A nanobody against an odorant binding protein

The target, an odorant binding protein from Ditrysia: MSKFFQFLLCCCVIGVSYGKTEAEVKAYFMKLGIQCSRDWNITPDEMVMMQKHKLPDSENARCLMACVYRKAEWMDDKGMFDVAAAEAMVVKTHEEDTTMIENSKKLFEVCKAVNDETVKDGEKGCDRAAHLFKCLTENASKMGFKI

The starting binder, a nanobody of 126 residues: QVQLQESGGGLVQAGGSLRLSCAASGNIISIVIMGWYRQAPGKERELVASIFIDDNTNYADSVKGRFTISRDNAKNTVYLQMNSLKPEDTAVYYCAAVEFDFGVFVGFFGPPKRYWGQGTQVTVSS

Here is the predicted structure of the unmutated complex.
């Protein structure tokens, strides 16, 4: 490749197309949570409990997580965990971090089991979202995540 | 760090009104919920009202219809308008603020941060 093309490629291509920083991922999910809280209002105590990786035993908390997972496209319209979509987001977001991608795929494969569980609210998805939240937070440290 | 400054407490007769204010200062960009708790003598601190950054509110059943929480984003201040006060509303009222986002399932969170004011006394005489 000529020096002329290498100069243009350096300036234009590599910095635009790939990956999001950890701060951007956190901001993305914060935005989704704020949007979902309009319908599924939670208390300050419930928010603190979720930050400690425990989902409050309330419909608002369960359905807040379902709303967040649906907006992230990790949960489909039938209330099922969409493993392929979740993996695709991680690959796109963390493209240069193969360890993060591998650990995320292992975590999602373990938590695919929530799709086999019978839930009382069916396609509403709030109960399955609670199971998914529990699975992700209980298994994350085993997969190398700092939680 | 986040500092919360409460004001507006005092002594009022039953049936009266008070307006509490809580001004937030410091590194407040991550605050998503603010609210009021109260603690009566011999009782545990309980949530009275809370407000999300986009104005969604919660109220304890005991205060619904009498208390209103509101927010002035330009002043970084929340208010608790307390009407039709009862002796049972006598307590120290604390402002609280909670930082966070909801991305817990991706493992990118520090410890939870909730901040408290020093409290303001509300006394309702019969």

The site was mainly helical. The binder's CDR2 lay along target residues I34 to I42, its framework faced T43 to D45, and its long CDR3 reached across M47 and Q51 toward F29, Y69 and W74. Numbering is sequential along each chain and follows no antibody scheme. All structures and changes in binding were computed, and none was confirmed by measurement. Every mutation was made in the binder, using the best design so far as the template.

The predicted affinity conferred by F52->N, in CDR2, about equalled that of the starting design. The ring had rested against the target's S37, I42 and M47, whereas asparagine hydrogen-bonded to its N41. The binder shifted, and its N56 and N58 lost hydrogen bonds, so gains and losses may have cancelled. The template was unchanged.

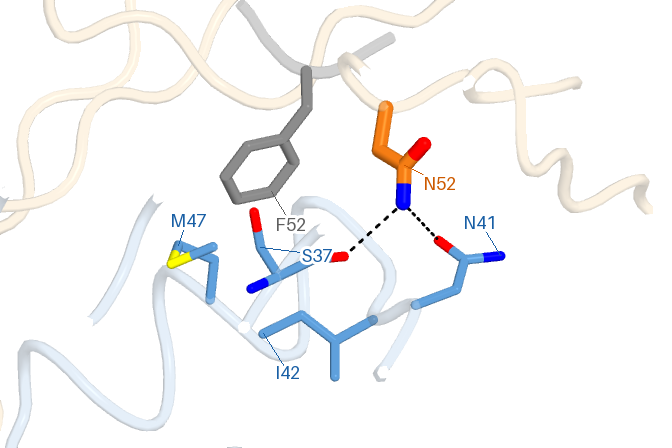
F52->N near target S37, N41, I42 and M47, with the old side chain gray, the new one orange and target residues blue. Throughout, dashed lines are the polar contacts of just the one model drawn; the text counts only contacts that most of the models share.

The modelled interaction of the variant with D54->Q in CDR2 and P112->V in CDR3 gained strength over the template. Glutamine replaced a salt bridge to the target's R38 with a hydrogen bond, and also bonded to the backbone of I34, plausibly through its longer reach and donor amide. Valine kept proline's contact with target K52 and exchanged Q51 for the nonpolar V48. Neither mutation was tested alone, and the pair became the new template.

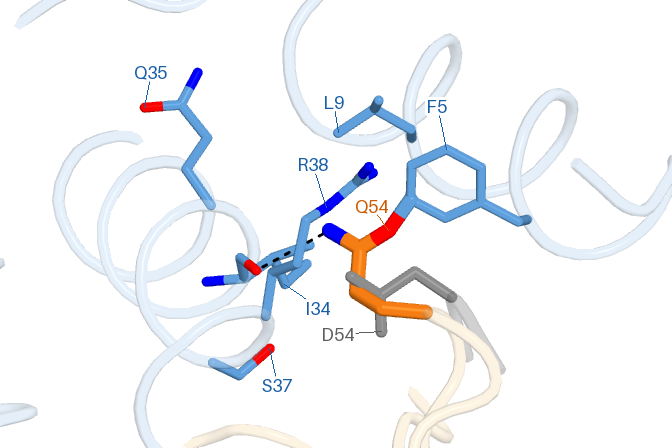
D54->Q with target residues including I34, Q35, S37 and R38.

F105->N, in CDR3, was predicted to leave the binder about as potent at binding as the template. The ring had touched the target's F29, W74 and V90, while asparagine only grazed M100. The contacts do not explain why this loss was tolerated. F105 was retained.

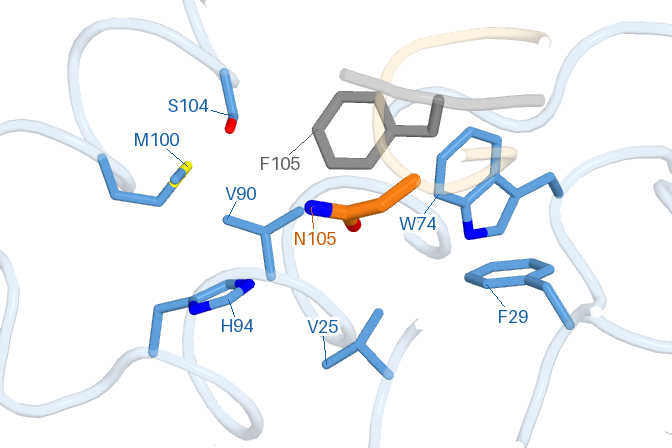
F105->N with target residues including F29, W74, V90 and M100.

With I29->M, in CDR1, the computed affinity roughly matched the template's. Isoleucine had touched the target's F7, outside the main site, and methionine found no lasting partner. That contact probably mattered little, and the mutation was dropped.

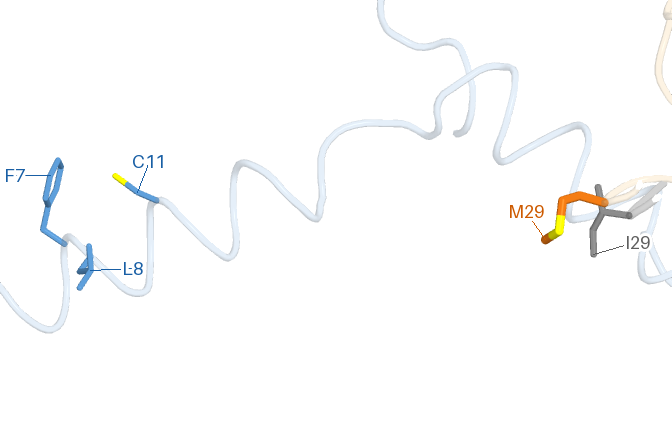
I29->M beside target F7, L8 and C11.

The R114->Y variant, altered near the end of CDR3, lost predicted binding strength against the template. Arginine had formed a salt bridge with the target's D45 and leaned on V48. Tyrosine kept V48, reached P44 and hydrogen-bonded to both the side chain and backbone of D45, but the binder moved and lost hydrogen bonds from its Q54 and E99. A neutral ring apparently made a poor substitute for the charge pair, and arginine stayed.

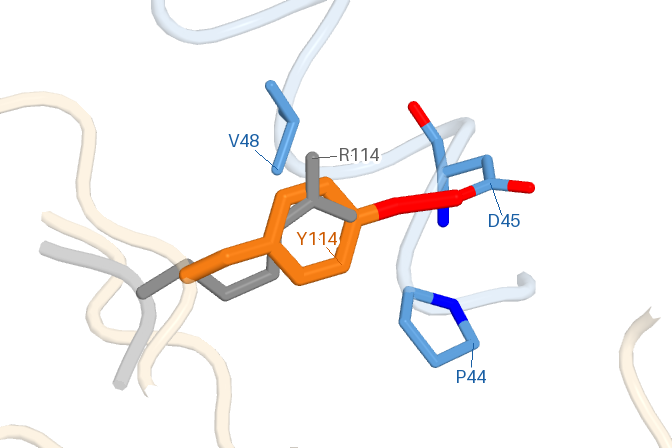
R114->Y facing target P44, D45 and V48.

Together, N58->D in CDR2 and D101->Y and V106->F in CDR3 were predicted to make the binder far less potent at binding. In the template, N58 had hydrogen-bonded to the target's N41 and I42 backbone, D101 had paired with K26, and V106 had touched F145. The variant could not be placed reliably, so its contacts were unknown. Altered charges or crowding by the new rings could have been responsible, but no single mutation could be blamed. All were discarded.

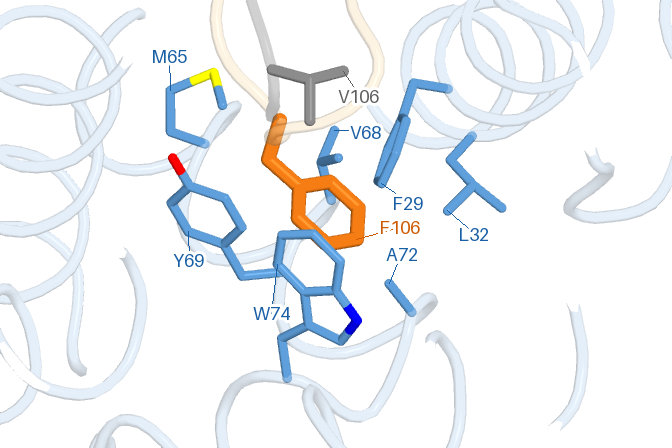
V106->F, with the variant laid onto the earlier design's pose, among target residues including F29, Y69 and W74.

The expected affinity conferred by F109->L, in CDR3, was level with the template's. Leucine met the same target residues as the ring had, H53 and I147, suggesting that aromaticity was unnecessary there. The template stood.

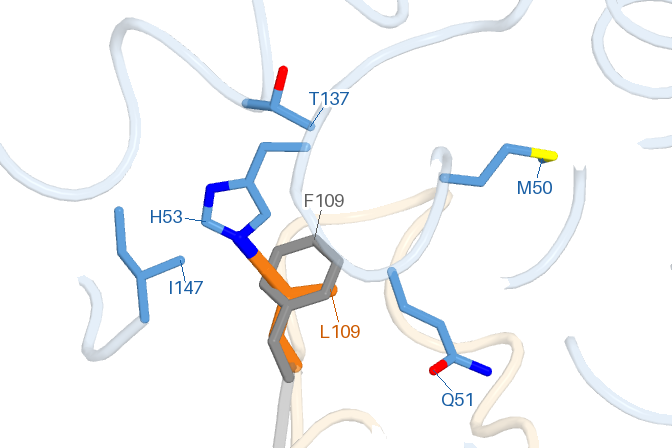
F109->L with target residues including H53, T137 and I147.

The V104->A variant, also altered in CDR3, kept about the same modelled binding strength. Valine had nestled among the target's F29, M65, V68 and Y69, whereas alanine merely brushed K26 and F29. The contacts offer no reason why this cost so little, and the mutation was not kept.

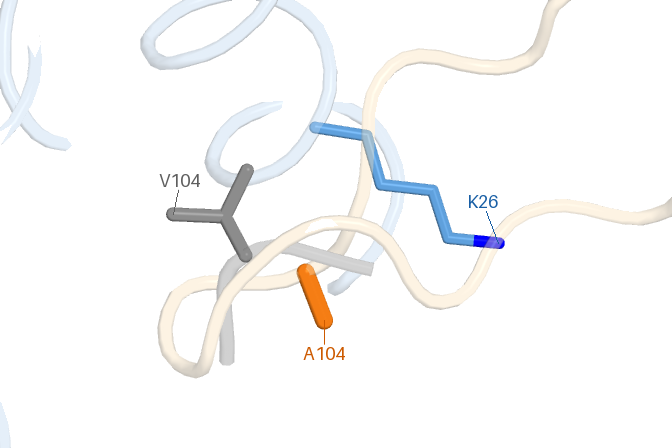
V104->A near target K26, with the old binder laid onto the new pose.

Combining F102->N and R114->W in CDR3 left the binder far weaker in the prediction. F102 had lain against the target's M50, M65 and V68, and R114 had paired with D45. No trustworthy complex emerged. Placing an amide on a nonpolar surface and removing the charge pair could each have hurt, though their shares could not be separated. Neither was adopted.

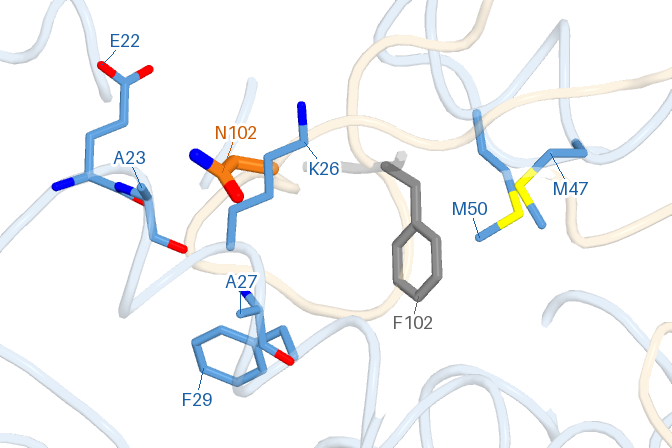
F102->N, with the variant laid onto the earlier design's pose, near target residues including F29, M47 and M50.

The computed affinity conferred by F52->T with D101->A was close to the template's. Threonine gave up the ring's contact with target S37 and only skimmed N41 and I42. Alanine lost the salt bridge to target K26 but still touched Q51. That bridge therefore seemed dispensable, unless one mutation masked the other. The template was retained.

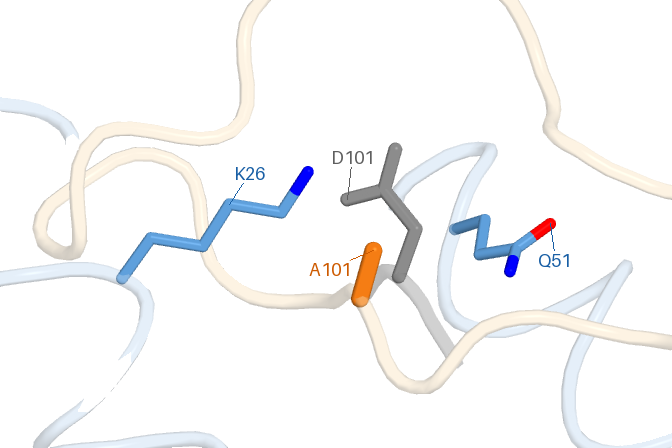
D101->A with target K26 and Q51.

F52->N, now made alongside Q54 and V112, strengthened the predicted interaction over the template. Here the ring had touched only the target's S37, and asparagine hydrogen-bonded to both the S37 backbone and N41, although binder N58 lost its hydrogen bonds. Compared with the first attempt, there was less packing to surrender and an added backbone bond to gain, which may explain the different result. This variant became the template.

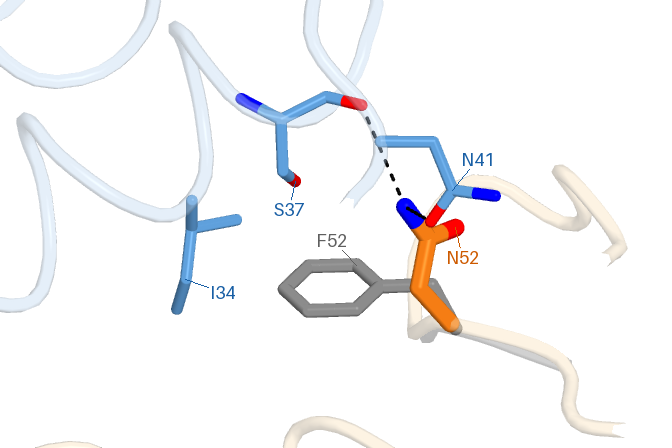
F52->N beside target I34, S37 and N41.

F108->S, in CDR3, was predicted to render the binder more potent at binding. Phenylalanine had lain along the target's E22, V25 and K26, with a backbone hydrogen bond to K26. Serine sat elsewhere, in faint contact with target H53, K146 and I147. Those contacts do not account for the gain, though losing the ring may have let the loop settle more comfortably. The mutation was carried forward.

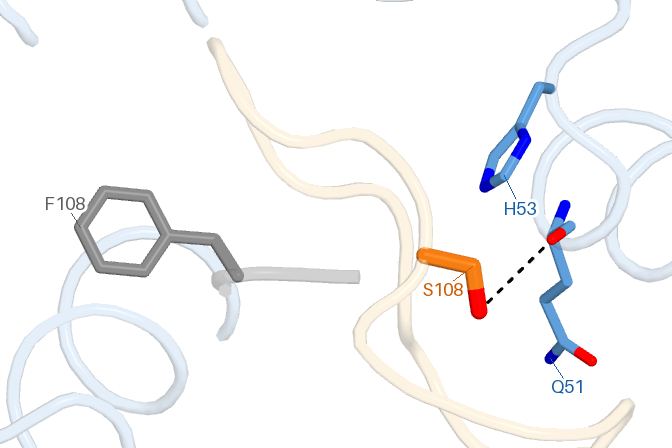
F108->S near target Q51 and H53, with the old binder laid onto the new pose.

The modelled affinity conferred by N58->H in CDR2, together with F100->E and G103->T in CDR3, exceeded that of the template. Histidine touched the target's T43, as asparagine had. Glutamate gave up the ring's contacts with target M30 and G33, kept M47 and hydrogen-bonded to Q51. Threonine met target K26, F29 and I147, where glycine had lacked a stable partner. The binder also shifted, bringing its D101 backbone into a hydrogen bond with that of target M30. The gain belonged to the set as a whole, which became the template.

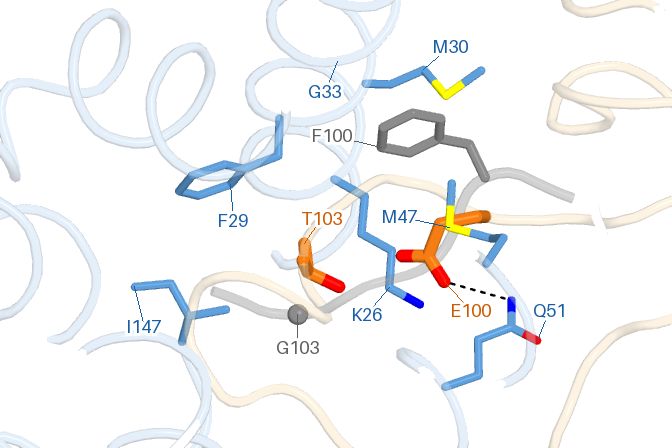
F100->E and G103->T among target residues including K26, F29, M47, Q51 and I147.

The interaction made by the F109->R variant held its predicted strength. Arginine kept the ring's contacts with target H53 and S141 and lost A140. As with leucine earlier, the position appeared tolerant, and F109 remained.

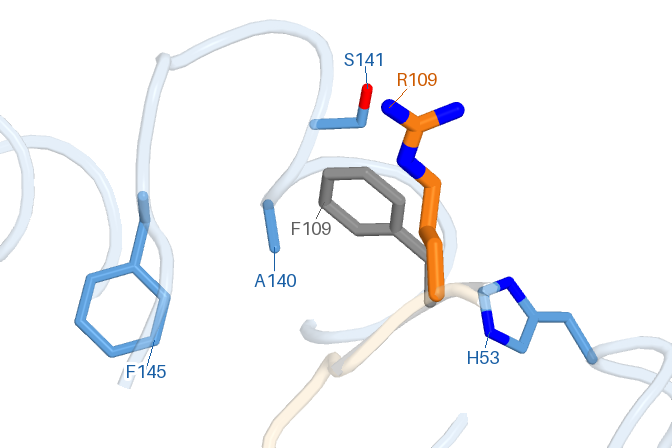
F109->R beside target H53, A140, S141 and F145.

R114->K was expected to leave the binder about equally potent at binding. Lysine preserved both the salt bridge to target D45 and the contact with V48. Set beside the tyrosine and tryptophan variants, this suggested that a flexible, positive side chain was what suited the position. The template was unchanged.

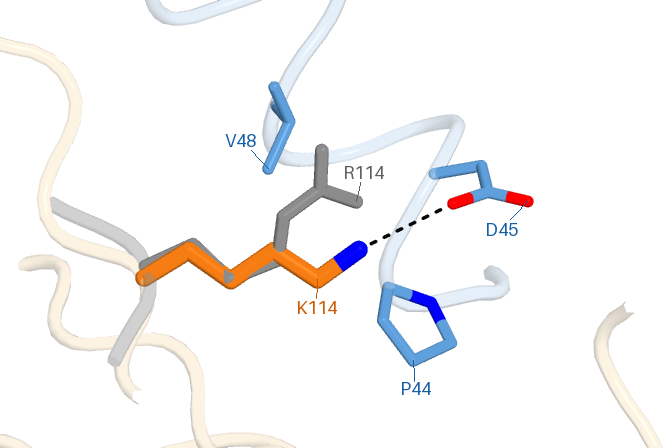
R114->K facing target P44, D45 and V48.

The best design carried F52->N, D54->Q, N58->H, F100->E, G103->T, F108->S and P112->V. Its interface was modelled with confidence, and it was predicted to bind far better than the start.

Its sequence: QVQLQESGGGLVQAGGSLRLSCAASGNIISIVIMGWYRQAPGKERELVASINIQDNTHYADSVKGRFTISRDNAKNTVYLQMNSLKPEDTAVYYCAAVEEDFTVFVGSFGPVKRYWGQGTQVTVSS

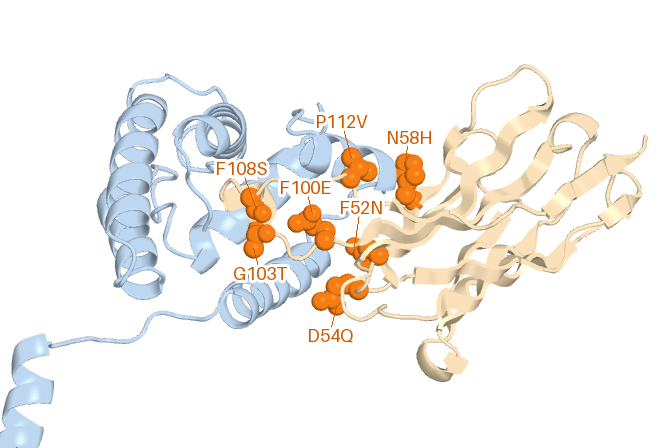
The final complex, with the target pale blue, the binder pale orange and side chains that differ from the start as orange spheres.

For this target, the predictions favored a positive side chain, arginine or lysine, at binder position 114 opposite D45, and amides at 52 and 54 that could bond to the backbone of the target's I34 and S37 and to N41. The framework's Y37, L47 and S50 covered target T43 to D45. In CDR3, the favored combination placed E100 at target Q51, T103 at F29 and I147, and V112 at V48, with a small serine at 108. Nonpolar F102, F105 and V106 occupied the hydrophobic surface around target F29, M47, M65 and Y69, although 105 had tolerated asparagine in an earlier pose. Binder positions 29, 104 and 109 accepted the substitutions tried. The predictions argued against an aromatic residue at 114 and against keeping the ring at 108. They also disfavored N102 combined with W114, and the combination of D58, Y101 and F106.